The starting design is a 113-residue nanobody modelled against a bulb-type lectin domain-containing protein from Streptomyces. All structures and effects on binding here come from computation, not experiment.

Target: MTSKPKGKLMRTLMVGAAVLASLTLTTSAHAAAGSDHLNAGEALYPGQSISNETASGLTTLTMQDNGDLVLQASDGRVCWHSNTTTGFYAIYQSDDNFVVYDQGNHPVWASGTQGDGGDTTNVNMYGQVWVGEDEITGGYCVQ

Starting nanobody: QVQLQESGGGLVQAGGSLRLSCAASGNISRSRTMGWYRQAPGKEREFVAAISYSGSTNYADSVKGRFTISRDNAKNTVYLQMNSLKPEDTAVYYCASLSDQYWGQGTQVTVSS

Predicted structure:
Amino acid sequence: MTSKPKGKLMRTLMVGAAVLASLTLTTSAHAAAGSDHLNAGEALYPGQSISNETASGLTTLTMQDNGDLVLQASDGRVCWHSNTTTGFYAIYQSDDNFVVYDQGNHPVWASGTQGDGGDTTNVNMYGQVWVGEDEITGGYCVQ
Amino acid sequence: QVQLQESGGGLVQAGGSLRLSCAASGNISRSRTMGWYRQAPGKEREFVAAISYSGSTNYADSVKGRFTISRDNAKNTVYLQMNSLKPEDTAVYYCASLSDQYWGQGTQVTVSS
Repeated sequence: MTSKPKGKLMRTLMVGAAVLASLTLTTSAHAAAGSDHLNAGEALYPGQSISNETASGLTTLTMQDNGDLVLQASDGRVCWHSNTTTGFYAIYQSDDNFVVYDQGNHPVWASGTQGDGGDTTNVNMYGQVWVGEDEITGGYCVQ
Repeated sequence: QVQLQESGGGLVQAGGSLRLSCAASGNISRSRTMGWYRQAPGKEREFVAAISYSGSTNYADSVKGRFTISRDNAKNTVYLQMNSLKPEDTAVYYCASLSDQYWGQGTQVTVSS
């Protein structure tokens, strides 16, 4: 358990520390996003994710420790994945491409969206991943 | 165009410290994630550390607790403080803008036993 507050941490709900709300909002530094999006230049490292609340619960895009970038519905069902085994971090680049790199910084997957425009990579409330103005997951990642 | 220039490398005895600097010039985005990589002779290049514009850091397991990445956004400079150096840390160290995939020329670090 834990404590609550969605967004971040899920693991997480009712902890006593009469935590000042502003204090808890400022401690999201350990998650690359901890929100529903990455801005240009932001990345997901192993174990980090972005997520959004959908009608069926939280849908989450995670850079997993096993090297795969994976979109999952709230029940754990895998809706989409990069199908990579050596990925280390996923980054939304300033050229609008969303790319998974290995530890040697070789690209192992890319959205191929460079130059198509937009400001974020995000998970929306319908469980879709958008890279800039391109939807890349092909469906609704809800239960 | 972005140019990245590393400095601060050199020869140091095991257990010693060095501080690498990476000065960035040109059209650098303030949202840029910067990193350090290294390559030893005969080995693949490997991740060392990265820092986001806001200061969030990530480290390779082999350097955690010994190396600290930091940045000074006003000077467009990224630093790598390397403590408790081991001969296995001997490598060419490269600064990189991971957001754009620009790379410096590298600076040699040699740790003698």

Numbering runs sequentially along each chain rather than by an antibody scheme, and residues are the nanobody's unless marked as the target's.

The nanobody leans heavily on its framework. Tyr37 and Trp103 meet target Asn105, Arg45 hydrogen-bonds to the backbone of target Gly104, and Phe47 lies against target Phe88 while pairing backbones with target Gln103. In CDR3, Ser99 and Asp100 bond to target Ser94, and Gln101 to target Tyr89 and Asn105. CDR1's Thr33 bonds to the backbone of target Gly41, and CDR2's Asn58 rests on target Tyr45. Each mutant is compared with the parent, meaning the best design so far.

## Mutant 1: position 56

With serine 56 to tryptophan in place, the binder is predicted to fall far below the parent. Ser56 has no steady contact to lose, yet the mutant finds no reliable pose, so the contacts offer no explanation.

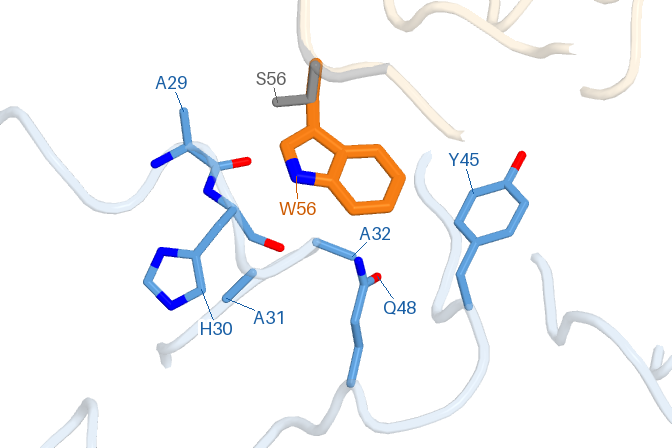
Serine 56 to tryptophan, overlaid on the parent's pose near target Ala29, His30, Tyr45 and Gln48, with the old side chain gray, the new one orange and the target blue. In every panel, a dashed line is a polar contact in that particular model; the text counts only contacts that most of the models share.

## Mutant 2: position 99

Serine 99 to leucine looks strongly unfavorable to predicted binding. Ser99 pairs backbones with target Ser94, whereas the mutant cannot be placed with confidence. Leucine may be too bulky for such a close approach.

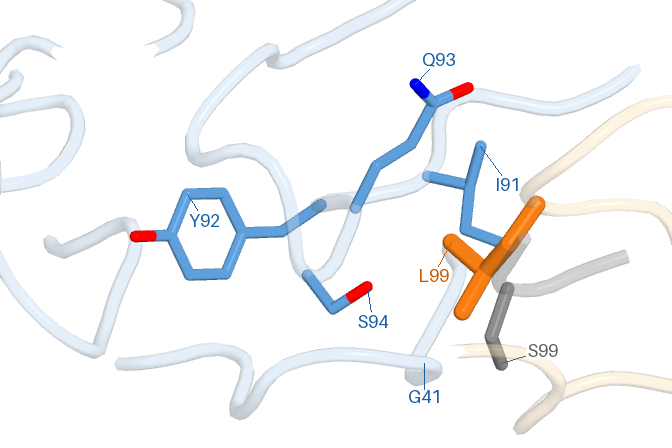
Serine 99 to leucine, with target Gly41, Ile91 and Ser94.

## Mutant 3: position 99

Once serine 99 to threonine is introduced, the nanobody is modelled as a weaker binder. Thr99 touches target Gly41 but loses the backbone bond to target Ser94. Threonine keeps the hydroxyl, so its extra methyl probably disturbs the fit.

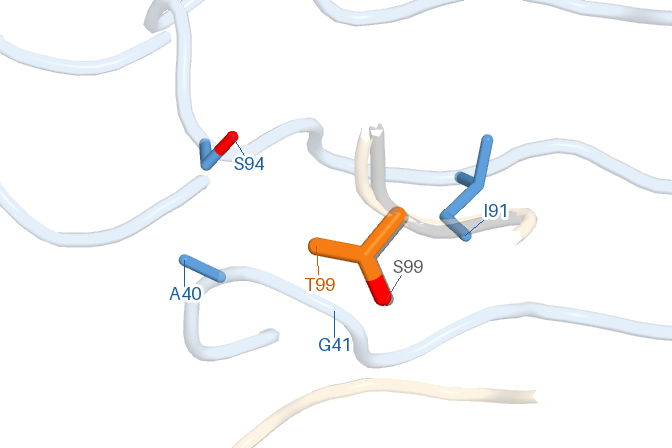
Serine 99 to threonine, with target Gly41, Ile91 and Ser94.

## Mutant 4: positions 98 and 99

After leucine 98 to phenylalanine and serine 99 to threonine, expect a large loss in affinity. Leu98 only grazes its neighbors, including target Tyr89 and Ile91, and the mutant has no dependable pose. Threonine alone costs less, suggesting the ring adds to the trouble.

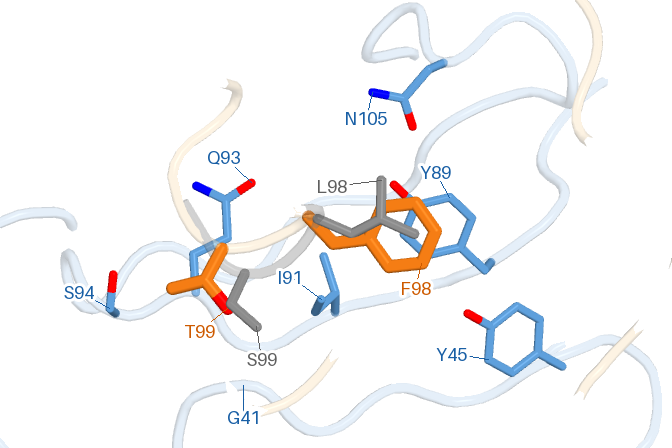
Leucine 98 to phenylalanine and serine 99 to threonine, overlaid on the parent's pose near target Tyr89, Ile91 and Ser94.

## Mutant 5: positions 56 and 58

With serine 56 to tryptophan and asparagine 58 to tyrosine, the binder is predicted to far outperform the parent. Trp56 now rests against target Ala29 and Gln48. Where Asn58 reached only target Tyr45, Tyr58 also covers target Pro46 and Phe88, a ring-rich surface that suits an aromatic side chain. Phe47 and Ala50 close in on target Tyr45, and Arg32 gains a salt bridge to target Glu42.

The same tryptophan fares badly alone, so the tyrosine may settle CDR2 where the larger ring can be useful. This becomes the parent.

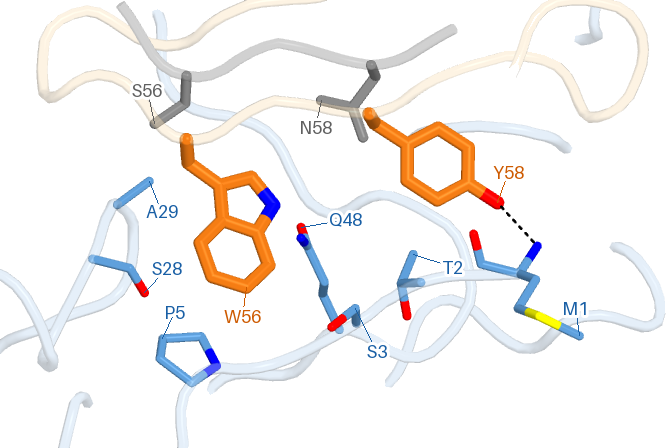
Serine 56 to tryptophan and asparagine 58 to tyrosine, with target residues including Ser28, Ala29 and Gln48.

## Mutant 6: position 58

Tyrosine 58 to valine appears highly unfavorable to modelled binding. Valine keeps target Tyr45 but loses target Pro46 and Phe88, and Ser99 drops a bond to target Ser94. Being hydrophobic is apparently not enough without the ring's reach.

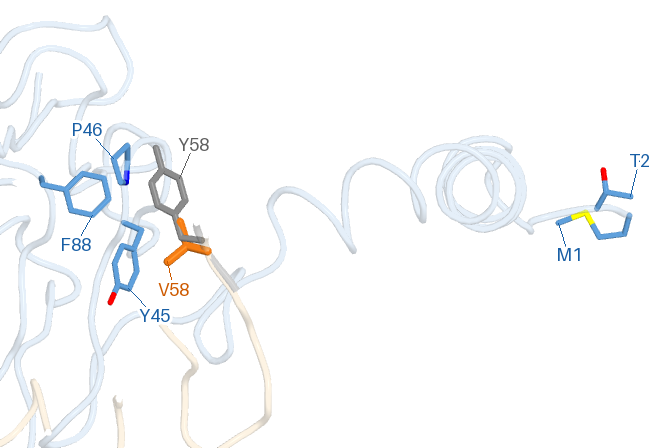
Tyrosine 58 to valine, with target Tyr45, Pro46 and Phe88.

## Mutant 7: positions 33 and 58

Once threonine 33 to glutamate and tyrosine 58 to glycine are introduced, predicted binding becomes much weaker. Glu33 trades the bond to target Gly41 for one to target Tyr45, also touching target Glu42, Ala43 and Ile91. Gly58 holds nothing steadily. The pose shifts, breaking the bonds from Tyr37 and Phe47 to target Asn105 and Gln103. The missing ring or the two neighboring acids could each be responsible.

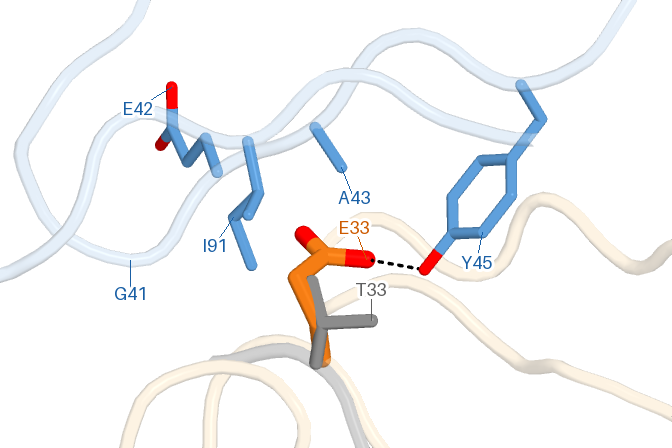
Threonine 33 to glutamate, with target Gly41, Glu42, Ala43, Tyr45 and Ile91.

## Mutant 8: positions 54 and 101

After serine 54 to aspartate and glutamine 101 to phenylalanine, computed affinity drops sharply, and no convincing pose emerges. Ser54 has no steady partner, but Gln101 bonds to target Tyr89 and Asn105 and lies against target Tyr101. Phenylalanine cannot make those side-chain bonds, a plausible cause, although neither swap is tested alone.

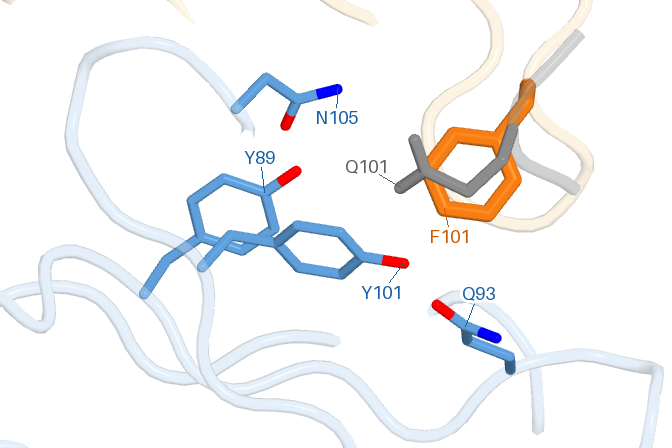
Glutamine 101 to phenylalanine, with target Tyr89, Gln93, Tyr101 and Asn105.

## Mutant 9: positions 32 and 58

With arginine 32 to glycine and tyrosine 58 to asparagine, the binder is predicted to underperform the parent. Gly32 gives up the salt bridge to target Glu42 and a bond to the backbone of target Ala40, though Thr33 gains a backbone pairing with target Gly41. Asn58 retains only target Tyr45, and Trp56 moves from target Ala29 to Ala32. The shrunken contact at 58 echoes the valine mutant and may explain the loss.

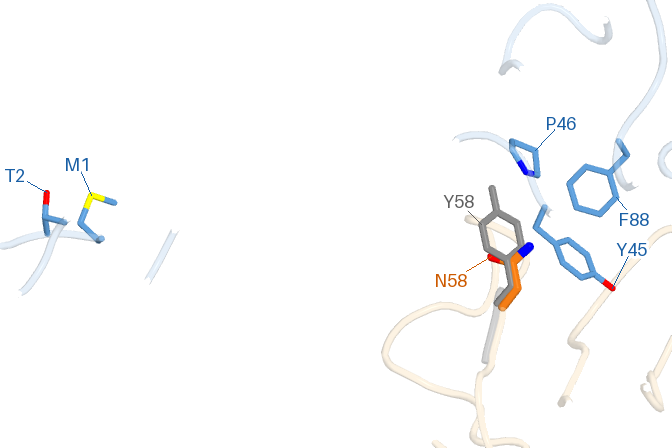
Tyrosine 58 to asparagine, with target Tyr45, Pro46 and Phe88.

## Mutant 10: positions 58 and 99

Tyrosine 58 to asparagine with serine 99 to alanine seems very unfavorable to predicted binding. In this parent, Ser99 bonds to both target Gly41 and Ser94. Removing its hydroxyl along with the ring at 58 leaves no trustworthy pose, and the blame cannot be divided.

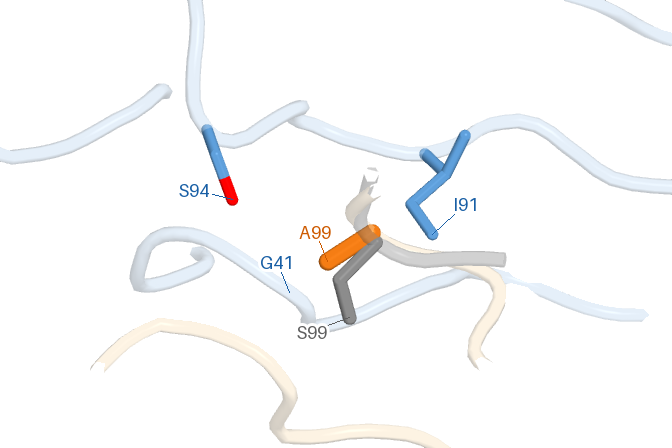
Serine 99 to alanine, with target Gly41, Ile91 and Ser94.

## Mutant 11: positions 32 and 53

Once arginine 32 to glycine and tyrosine 53 to tryptophan are introduced, the nanobody is modelled as a tighter binder. Neither ring at 53 makes steady contact. The salt bridge goes again and Ser99 loses its bond to target Gly41, while Thr33 again pairs backbones with that glycine.

A flexible Gly32 may permit this pairing, but neither swap can take the credit alone. The result also points toward Asn58 as the problem in mutant 9. Both swaps carry forward.

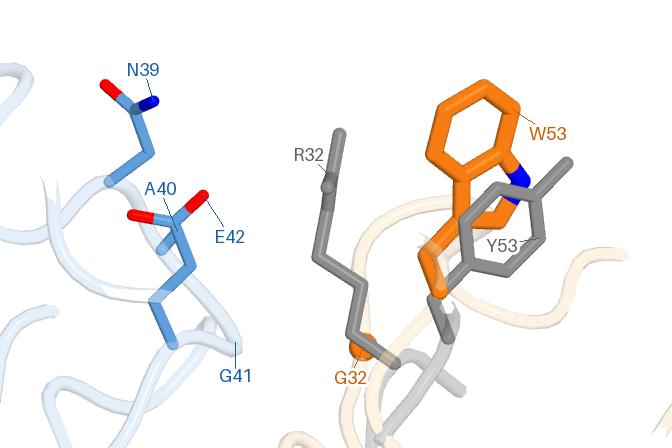
Arginine 32 to glycine and tyrosine 53 to tryptophan, with target Ala40, Gly41 and Glu42.

## Mutant 12: position 31

After serine 31 to leucine, the binder shows a predicted gain in affinity. Ser31's bond to the backbone of target Ala40 disappears, Leu31 finds no steady partner, and Asp100 loses its bond to target Ser94. The contacts do not explain the gain. This is the new parent.

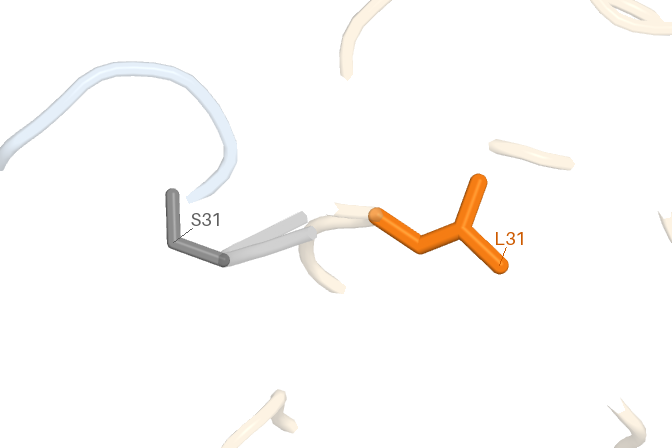
Serine 31 to leucine, with the parent overlaid on the new pose and no target residue close enough to draw.

## Mutant 13: positions 32 and 100

With glycine 32 to arginine and aspartate 100 to glycine, the binder is expected to trail the parent badly. Gly32 and Asp100 only brush target Gly41 and Ser94, respectively, yet the mutant has no reliable pose. Earlier parents accommodate Arg32, so a loosened CDR3 is one possibility, though arginine may also fit poorly in the altered CDR1.

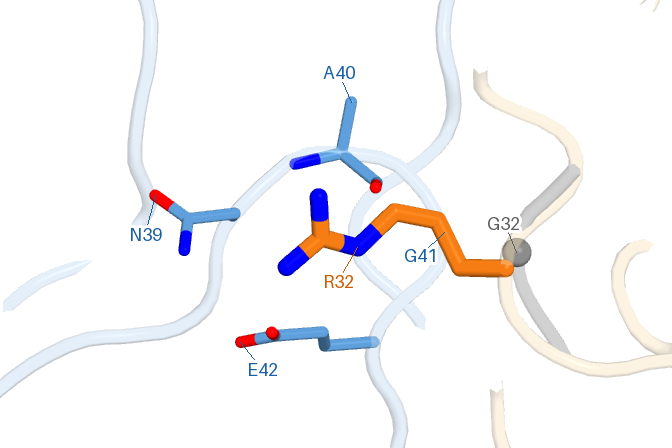
Glycine 32 to arginine, overlaid on the parent's pose near target Ala40, Gly41 and Glu42.

## Mutant 14: position 56

Tryptophan 56 to phenylalanine appears unfavorable to computed binding. Trp56 bonds to the backbone of target Ala29 and lies against that residue and target His30, Tyr45 and Gln48. Phenylalanine keeps only target His30 and Gln48, probably because it lacks the indole's breadth and NH donor.

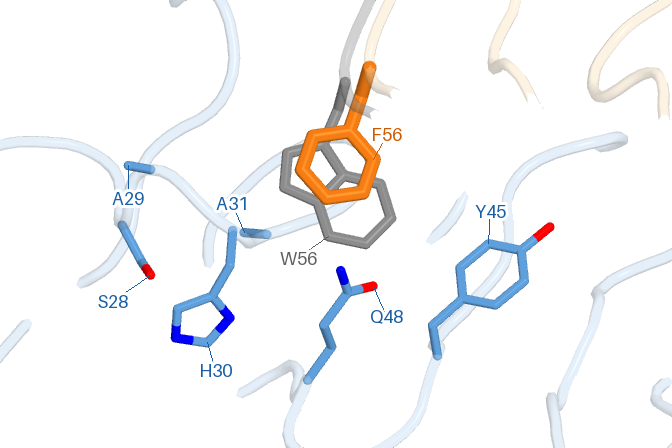
Tryptophan 56 to phenylalanine, with target Ala29, His30, Tyr45 and Gln48.

## Mutant 15: position 98

Once leucine 98 to asparagine is introduced, the nanobody is predicted to bind much more weakly. Both side chains touch target Tyr89, but Ser99 loses a bond to target Ser94, even as Arg30 gains contact there. A polar amide may sit poorly against the ring and unsettle the loop.

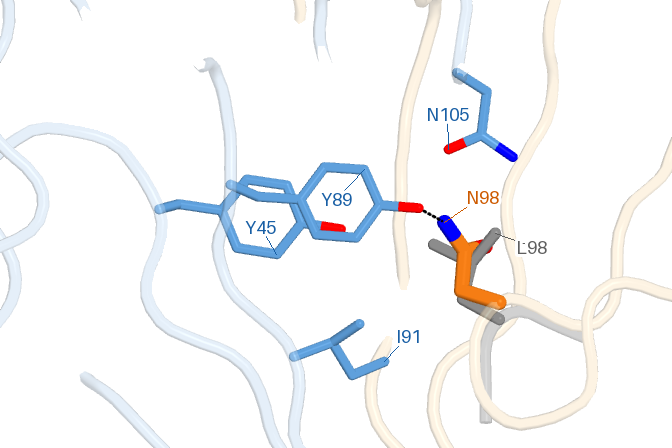
Leucine 98 to asparagine, with target Tyr45, Tyr89, Ile91 and Asn105.

## What this target wants

The best design is mutant 12, which carries Leu31, Gly32, Trp53, Trp56 and Tyr58. It has a confidently modelled interface and is predicted to bind far better than the start.

Final nanobody: QVQLQESGGGLVQAGGSLRLSCAASGNISRLGTMGWYRQAPGKEREFVAAISWSGWTYYADSVKGRFTISRDNAKNTVYLQMNSLKPEDTAVYYCASLSDQYWGQGTQVTVSS

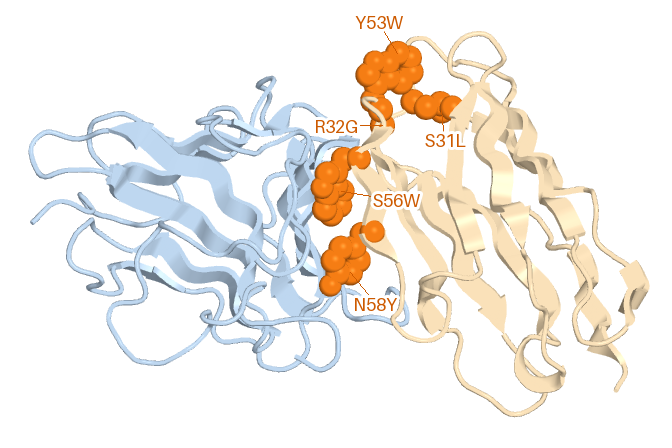
The final complex, with the target pale blue, the nanobody pale orange and the side chains that differ from the start as orange spheres.

The predictions favor large aromatics around target Tyr45: tyrosine at 58 to span target Pro46 and Phe88, and, alongside it, tryptophan at 56 to reach target Ala29 and His30. In CDR3 they favor a medium-sized hydrophobic leucine at 98, a small serine at 99 against target Ser94, and probably a hydrogen-bonding glutamine at 101.

Thr33 holds target Gly41, while the salt bridge to target Glu42 appears dispensable. Leu31 and the Gly32 and Trp53 pair help with little direct contact. Framework residues Tyr37, Arg45, Phe47 and Trp103 grip the target's Gln103 to Asn105 loop in both the starting and final models, though none is varied.

The predictions argue against smaller side chains at 58, tryptophan at 56 without its tyrosine partner, a polar or bulkier residue at 98, and anything larger than serine at 99.